The target is the addiction module toxin RelE from the Microgenomates group.

Target sequence: MYKLIFYRTSRGEEPVSKYLKTLDIKVRVKFYKLLTLLENLGPSLKRPYADLLKNKIYELRIKHGSNQYRTLYFFFERDYIVITHGFTKKTSRVLEAEIKRAEVYREDFQKQIIKGEKYGSKKI

Starting nanobody, numbered sequentially along the chain: QVQLQESGGGLVQAGGSLRLSCAASGNTSGFDVVGWYRQAPGKEREFVAAIRYAGTTYYADSVKGRFTISRDNAKNTVYLQMNSLKPEDTAVYYCASLLTGYWGQGTQVTVSS

Here is the predicted structure of the unmutated complex.
């Protein structure tokens, strides 16, 4: 079983959570069901639910009505999955800009982990 | 959850060496990214070194070339080899599981002139 992390900016904002709040409740429920499936299957989750895009950035896929919804994610260490952000696409292609945005978020996540600012200062 | 135990601290003369160990037990999946931090009396805790599961390492500028972090994944243990020790290295050294936020209790390192 994998562990999901929602990427958080330095100001504490979670881009994927902000995106999900903009979605119709039926779409949001579908995403949470797919997140559970992603937790259980990790890299074994395949089309039509997930796909590799570029540079080890993956997409989680939802169709609802005429719209296609996406969240991007990457694997970190052995059993962590980091969800970077989401967007609604107008075509069947993921825009190169969204992949690059996920890569920027991945770099920031890695810096935050090493600094210990988010995760290393608190005992649970 | 992960439990961390530091060992290997002690008193050493300047120029000497010490090797610290951080052993993990319990749920060790959180031990994939491990850092060493230190805190001297009256000072803030500072980063020393970190290592990822596959072996990528990071060092504070103040210890580069003198300290080496390594890991034995079969033993769930991370090591900090400290060479050419200086009185300024005197501190309590902590290991931390950086993905979970769990910290060890610390081990004292004292470097005498």
């Amino acid at each position: 079983m994998y562990k999901l992390i929602f990427y958080r900016t330095s100001r504490g904002e979670e881009p994927v959570s902000k995106y999900l709040k903009t979605l119709d409740i039926k779409v949001r429920v579908k995403f949470y069901k797919l997140l559970t499936l992603l937790e259980n299957l990790g890299p074994s989750l395949k089309r039509p639910y997930a796909d590799l895009l570029k540079n080890k950035i993956y997409e989680l896929r939802i169709k609802h009505g005429s719209n296609q919804y996406r969240t991007l994610y990457f694997f970190f260490e052995r059993d962590y999955i980091v969800i970077t952000h989401g967007f609604t696409k107008k075509t069947s292609r993921v825009l190169e800009a969204e992949i690059k945005r996920a890569e920027v978020y991945r770099e920031d996540f890695q810096k935050q982990i090493i600094k210990g600012e988010k995760y290393g200062s608190k005992k649970i | 959850q992960v439990q961390l135990q530091e060992s290997g601290g002690g008193l050493v003369q300047a120029g000497g060496s010490l090797r610290l160990s951080c052993a993990a037990s319990g749920n060790t999946s959180g031990f994939d990214v491990v850092g060493w931090y230190r805190q001297a009396p009256g000072k803030e805790r500072e980063f020393v070194a970190a290592i990822r599961y596959a072996g990528t390492t990071y060092y504070a500028d103040s210890v580069k070339g003198r300290f080496t972090i390594s890991r034995d994944n079969a033993k769930n243990t991370v090591y900090l080899q400290m060479n050419s020790l200086k009185p300024e290295d005197t501190a309590v050294y902590y290991c931390a599981s950086l993905l979970t936020g769990y910290w060890g209790q610390g081990t004292q390192v004292t470097v005498s002139s």

All structures and binding outcomes below came from computational prediction, and none was measured.

## Variant 1: Tyr53Gln

With Tyr53Gln in CDR2, the nanobody was predicted to bind more weakly than the starting design. Like the tyrosine, glutamine lay against the target's Arg78 and hydrogen-bonded through its backbone to Glu77, though the binder's Leu98 lost contact with the target's Ile114. A flexible amide may be a poorer surface for arginine than an aromatic ring. The mutation was dropped.

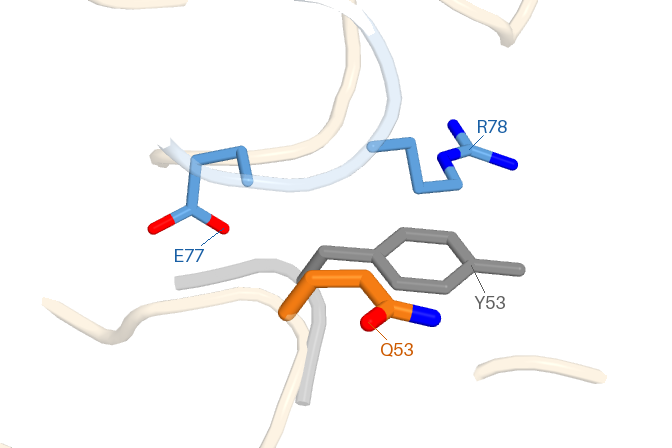
Tyr53Gln beside the target's Glu77 and Arg78, with the old side chain in gray, the new one in orange and target residues in blue. These views use one predicted model apiece and draw its polar contacts as dashes; the text goes by what most predictions agree on, which may be fewer bonds.

## Variant 2: Tyr53Ile

Tyr53Ile made a poorer predicted binder than the starting design and was not kept. Isoleucine preserved the backbone hydrogen bond to the target's Glu77 and touched both Glu77 and Arg78, while the binder's Asp32 no longer sat near Glu77's like charge. These seemingly helpful changes did not explain the result, which suggested that hydrophobic contact alone could not replace the ring.

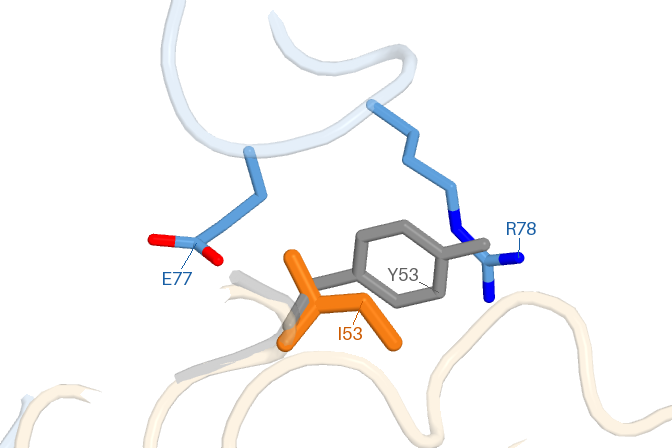
Tyr53Ile with the target's Glu77 and Arg78.

## Variant 3: Tyr58Asp

Computed binding went down sharply with Tyr58Asp in CDR2, and the starting design remained the best. Tyrosine had rested against Ile114 on a target helix. The variant could not be placed reliably on the target, so its contacts were unknown, but a carboxylate would plausibly be costly to desolvate beside that hydrophobic side chain.

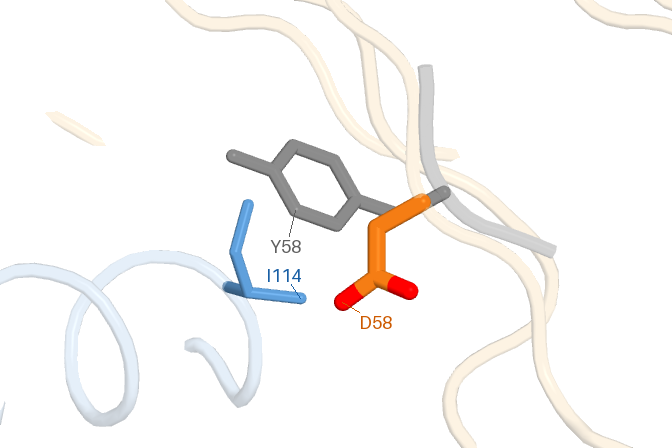
Tyr58Asp near the target's Ile114.

## Variant 4: Asp32Asn and Tyr53His

Together, Asp32Asn in CDR1 and Tyr53His in CDR2 left predicted binding about the same, and neither was adopted. Asp32 had formed a salt bridge with the target's Arg78 while sitting close to the acidic Glu77 and Asp79. Neutral asparagine gave up both the attraction and the repulsion, and hydrogen-bonded to Arg78 and Asp79. His53 kept the tyrosine's contacts, consistent with a ring suiting that position, although the two effects could not be separated.

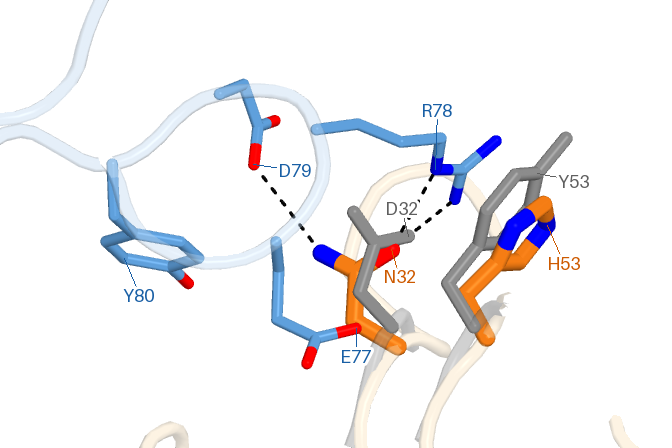
Asp32Asn and Tyr53His alongside the target's Glu77, Arg78, Asp79 and Tyr80.

## Variant 5: Tyr53Ser

Tyr53Ser was computed to be unfavorable relative to the starting design and was discarded. Serine added a hydrogen bond to the target's Glu77 but lost the contact with Arg78, and the binder's Asp32 lost its hydrogen bond to the Arg78 backbone. Every non-aromatic replacement at position 53 had fared worse, suggesting that a flat ring beside the arginine mattered more than an extra polar contact.

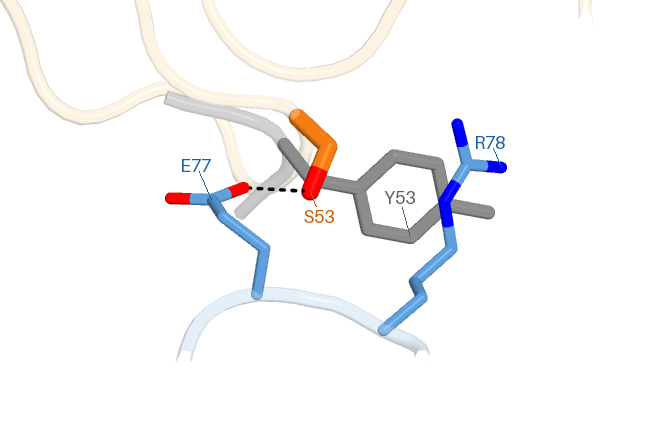
Tyr53Ser next to the target's Glu77 and Arg78.

## Variant 6: Ala50Ile

Ala50Ile in CDR2 was predicted to destabilize the complex, so alanine stayed. Both side chains touched the target's Ile114, but with isoleucine the binder's Val33 lost contact with Ile113, and its Tyr37 and Leu98 lost their interactions with Ile114. New contacts elsewhere, to the target's Tyr80, Lys118 and Tyr119, did not compensate. The larger, branched residue probably crowded the helix.

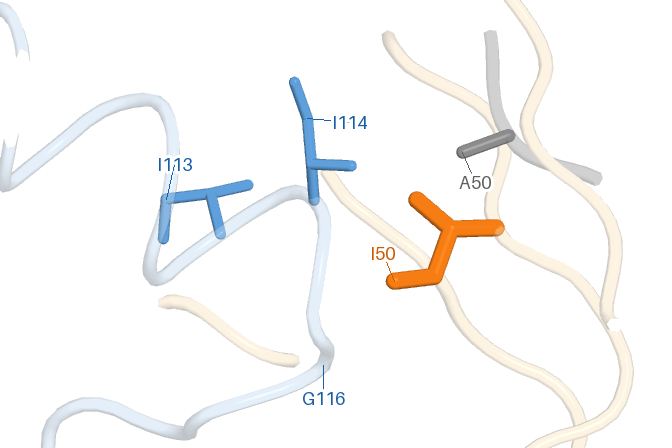
Ala50Ile with the target's Ile113, Ile114 and Gly116.

## Variant 7: Asp32His

Asp32His made no appreciable difference to computed binding and was not carried forward. Histidine gave up the salt bridge to the target's Arg78, but lay against Glu77, Arg78 and Tyr80 and hydrogen-bonded to Asp79. The binder's Leu99 also gained contact with the target's Tyr119, while its Leu98 left Ile114. As with asparagine, losing the attraction may have been offset by relief from the neighboring acids.

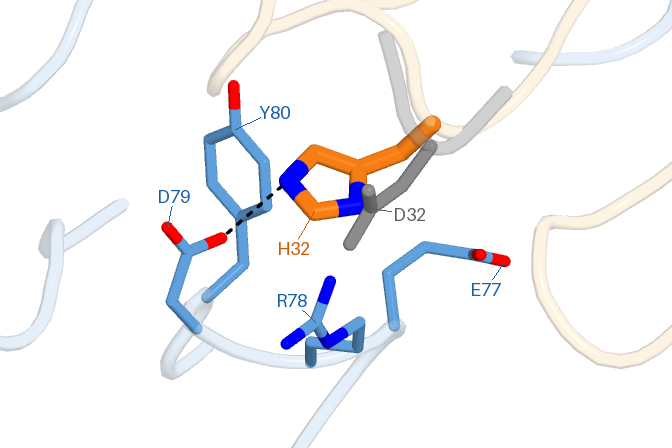
Asp32His among the target's Glu77, Arg78, Asp79 and Tyr80.

## Variant 8: Ser29Arg and Gly101His

The variant carrying Ser29Arg in CDR1 and Gly101His in CDR3 was predicted to bind more tightly than the starting design, and became the best design so far. Serine had hydrogen-bonded to the target's Lys3. Arginine instead formed a salt bridge with Asp79 and lay along Arg78, despite their like charges. Gly101 had only grazed the target's Tyr119, whereas histidine rested against Lys118. Either the charge pair or the added surface could have helped, since neither mutation was tried alone.

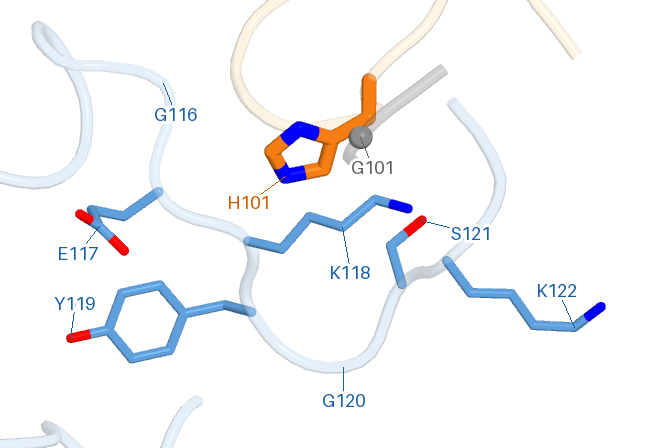
Gly101His beside the target's stretch from Gly116 to Lys122.

## Variant 9: Gly30Leu

Adding Gly30Leu in CDR1 raised computed binding, making this the best design so far. Glycine had made no consistent contact, and leucine only brushed the target's Lys3 and Tyr80. Elsewhere, the binder's Thr28 gained a backbone hydrogen bond to the target's Arg78 as Asp32 lost one to that residue, and its Leu99 exchanged contact with Glu77 for Ile5 and Tyr119. The benefit may have been indirect, with leucine restricting a flexible loop.

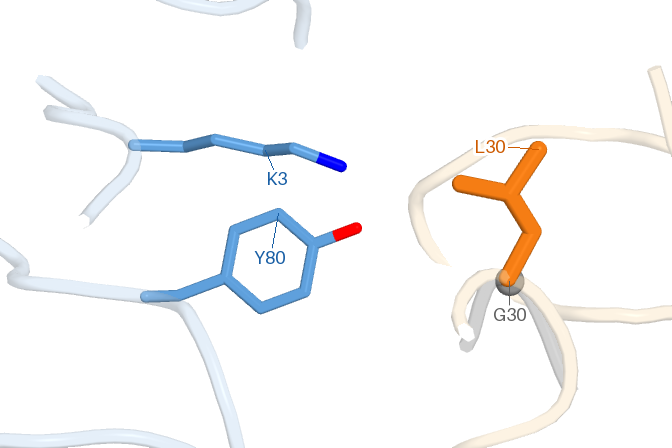
Gly30Leu near the target's Lys3 and Tyr80.

## Variant 10: Arg29Tyr and Leu99Trp

Combining Arg29Tyr in CDR1 with Leu99Trp in CDR3 gave a far poorer predicted binder than the best design so far, and both were discarded. Arg29 had paired with the target's Asp79, and Leu99 had nestled among its Ile5, Phe76, Tyr80, Ile113 and Tyr119. No dependable binding geometry emerged for the variant. Loss of the salt bridge, an oversized ring in the hydrophobic patch, or both could have been responsible.

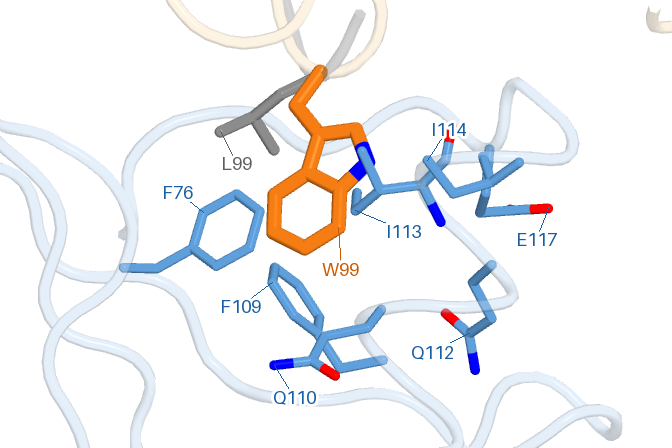
Leu99Trp, laid onto the earlier design's pose, with the target's Phe76, Phe109, Gln110, Gln112, Ile113, Ile114 and Glu117.

## Variant 11: Tyr58Asn

Tyr58Asn lowered computed binding relative to the best design so far and was not retained. Asparagine still touched the target's Ile114 and added a hydrogen bond to its backbone, while the binder's framework Tyr37 moved its hydrogen bond from the backbone of Ile114 to that of Gly116. CDR1 contacts also rearranged. As with aspartate, a short polar group may have been ill suited to the isoleucine beside it.

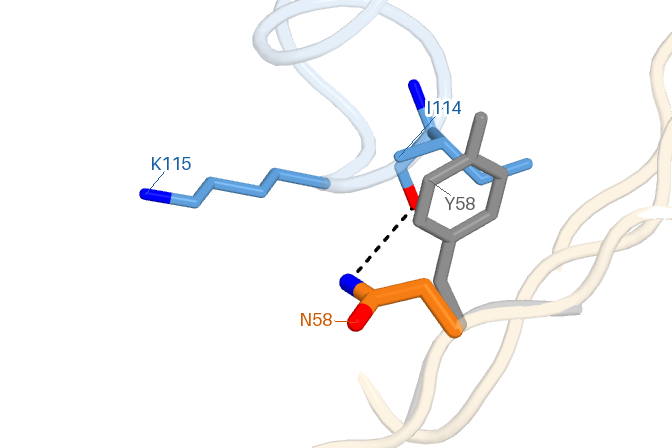
Tyr58Asn with the target's Ile114 and Lys115, the old binder laid onto the new pose.

## Variant 12: Leu99Phe

Predicted binding was essentially unchanged by Leu99Phe, and leucine was kept. Phenylalanine preserved the contacts with the target's Ile5, Phe76, Tyr80, Ile113 and Tyr119, and also reached Phe109. This largely aromatic patch evidently had room for a phenyl ring, but the added contact brought no computed advantage.

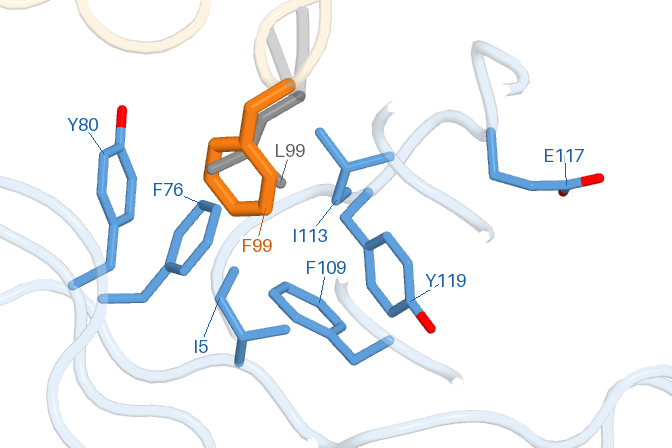
Leu99Phe among the target's Ile5, Phe76, Tyr80, Phe109, Ile113, Glu117 and Tyr119.

## Variant 13: Tyr58Gly

Tyr58Gly was predicted to stabilize the complex and gave the new best design so far. Glycine made only faint contact with the target's Ile114, where tyrosine had rested, and the nanobody shifted on the target. The binder's Tyr37 switched its hydrogen bond to the Gly116 backbone, its Leu30 settled against Lys3, and its Asp32 replaced Thr28 in hydrogen bonding to Arg78.

The same rearrangements had accompanied asparagine, so they could not alone explain the gain. Perhaps removing the ring allowed a better fit, provided that no polar side chain was left against Ile114.

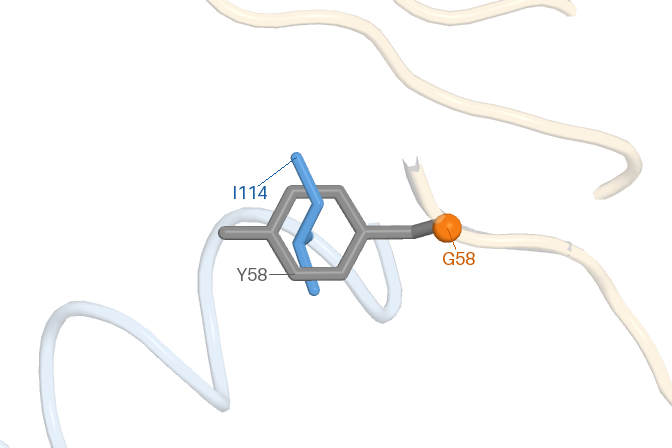
Tyr58Gly by the target's Ile114, the old binder laid onto the new pose.

## Variant 14: Arg52Phe

With Arg52Phe in CDR2, the nanobody was predicted to bind much more weakly than the best design so far, so arginine stayed. Phenylalanine kept the contacts with the target's Phe76, Glu77 and Ile114 and added Ile113, but could not form the salt bridge with Glu77. The binder's Asp32 and Val33 also lost contact with that glutamate. Arginine probably suited this spot because it both covered hydrophobic surface and countered the acid's charge.

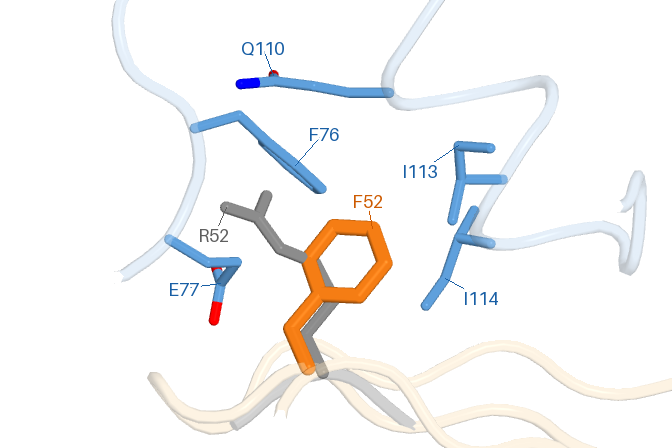
Arg52Phe with the target's Phe76, Glu77, Gln110, Ile113 and Ile114.

## Variant 15: Ser97Arg

Ser97Arg in CDR3 was computed to be unfavorable and was set aside. Both residues hydrogen-bonded through their backbone to the target's Lys118, and the long side chain found no partner of its own. The binder's Thr28 and Arg29 gained backbone hydrogen bonds to the target's Arg78, and its Leu98 reached Ile113, so the contacts offered no clear reason for the decline.

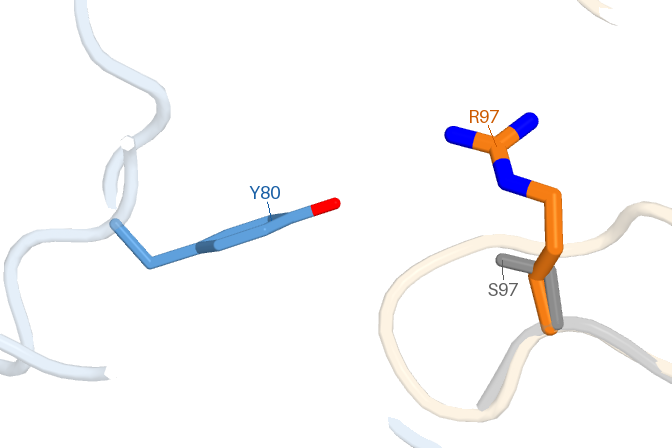
Ser97Arg near the target's Tyr80.

## Variant 16: Tyr59Lys

Computed binding held about level with Tyr59Lys in CDR2, and the mutation was not adopted. Tyrosine and lysine alike had only marginal contact with the target's Ile114. The position probably lay too far toward the edge of the interface for its charge or shape to matter much.

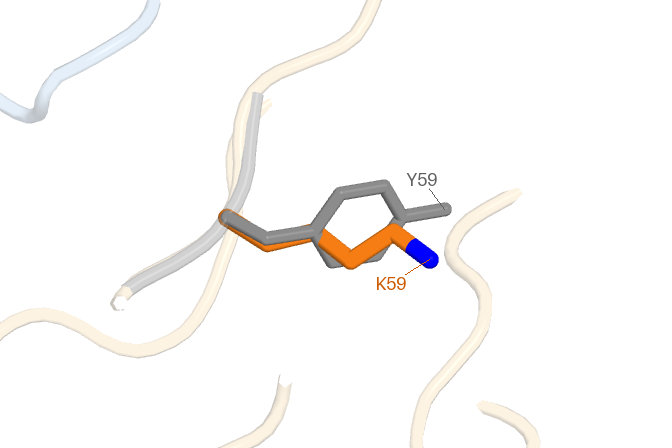
Tyr59Lys, with no target residue close enough to be drawn.

## Variant 17: Val33His

Val33His in CDR1 was predicted to destabilize the complex severely, and valine was retained. Valine had fitted against the target's Glu77 and Ile113. Histidine still touched Ile113 and hydrogen-bonded to its backbone, but lost Glu77, while the binder's Arg52 no longer lay against that glutamate and its Leu98 left Lys118. A larger, polar ring seemed to disturb a space suited to a compact hydrophobic residue.

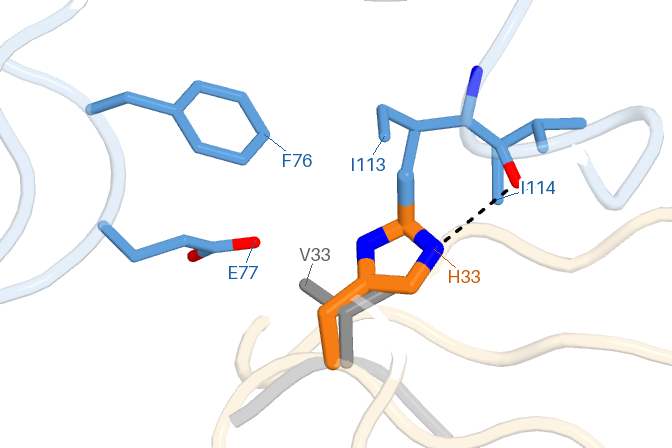
Val33His with the target's Phe76, Glu77, Ile113 and Ile114.

## Variant 18: Leu98His

Leu98His in CDR3 produced a poorer predicted binder than the best design so far and was dropped. Leucine had lain against the target's Gly116 and Lys118, with a backbone-to-backbone hydrogen bond to Tyr119. Histidine instead touched Ile113 and Glu117 and hydrogen-bonded to the Ile113 backbone. The binder's Ser97 and Thr100 lost their hydrogen bonds to Lys118, and its Tyr37 lost that to Gly116. Extra hydrophobic contacts from its Leu99 apparently could not make up for the loosened hold on this target loop.

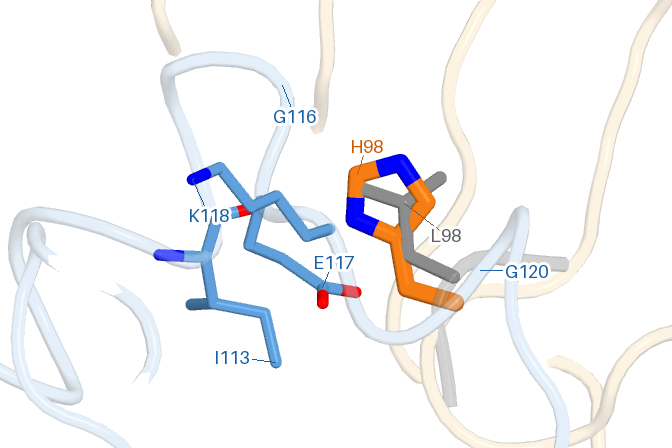
Leu98His beside the target's Ile113, Gly116, Glu117, Lys118 and Gly120.

## Variant 19: Leu98Tyr

Computed binding fell steeply with Leu98Tyr, which was also left out. Tyrosine touched the target's Ile113 and Gly116 and hydrogen-bonded to the Glu117 backbone, but lacked leucine's interactions with Lys118 and Tyr119. The binder's Ser97 and Thr100 again lost their hydrogen bonds to Lys118. Both rings tried here seemed to disrupt the pairing between CDR3 and the target loop, with the larger one costing more.

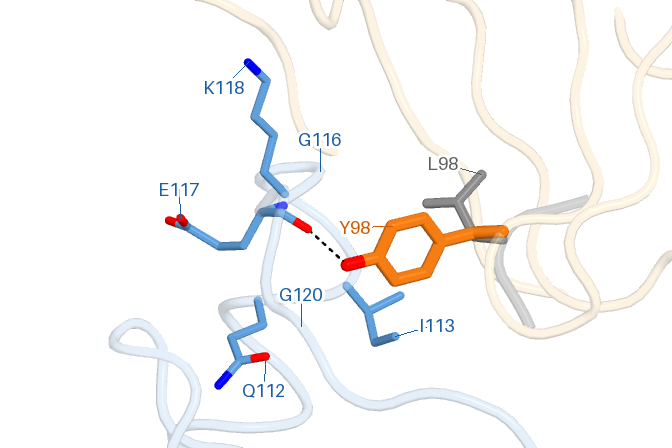
Leu98Tyr beside the target's Gln112, Ile113, Gly116, Glu117, Lys118 and Gly120.

## The final design

The best design overall was variant 13, carrying Ser29Arg, Gly30Leu, Tyr58Gly and Gly101His. It was predicted to bind far more tightly than the starting nanobody, and its interface was modelled with confidence.

Final sequence: QVQLQESGGGLVQAGGSLRLSCAASGNTRLFDVVGWYRQAPGKEREFVAAIRYAGTTGYADSVKGRFTISRDNAKNTVYLQMNSLKPEDTAVYYCASLLTHYWGQGTQVTVSS

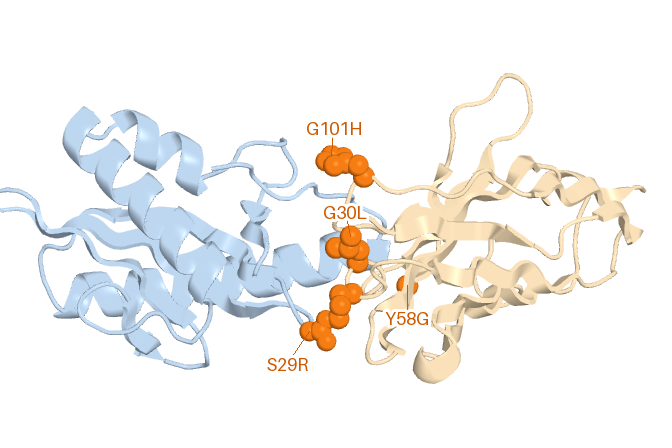
The final complex, with the target in pale blue, the binder in pale orange and the side chains that differ from the start as orange spheres.

## What the target wants from a binder

At the target's loop from Glu77 to Asp79, the predictions favored arginine at binder position 52 to pair with Glu77, and an aromatic ring at 53 against Arg78. Arg29 paired with Asp79, though its benefit was seen only together with His101. Position 32 tolerated neutral histidine in place of aspartate, and leucine was preferred to glycine at 30, beside the target's Lys3.

Around the target's Ile113 and Ile114, the predictions favored small side chains on the binder: valine at 33, alanine at 50 and glycine at 58. The hydrophobic patch of Ile5, Phe76 and Tyr80 accepted leucine or phenylalanine at binder position 99 about equally. Along the target's Gly116 to Gly120, the favored arrangement had leucine at binder position 98, backbone hydrogen bonds from Ser97, Leu98 and Thr100, and support from the framework's Tyr37 and Trp103.

The predictions argued against losing the charge at binder position 52 or the ring at 53, adding bulk at 33, 50 or 97, placing short polar residues at 58, and putting rings at 98. A new hydrogen bond or hydrophobic contact did not pay when it displaced the interactions around it.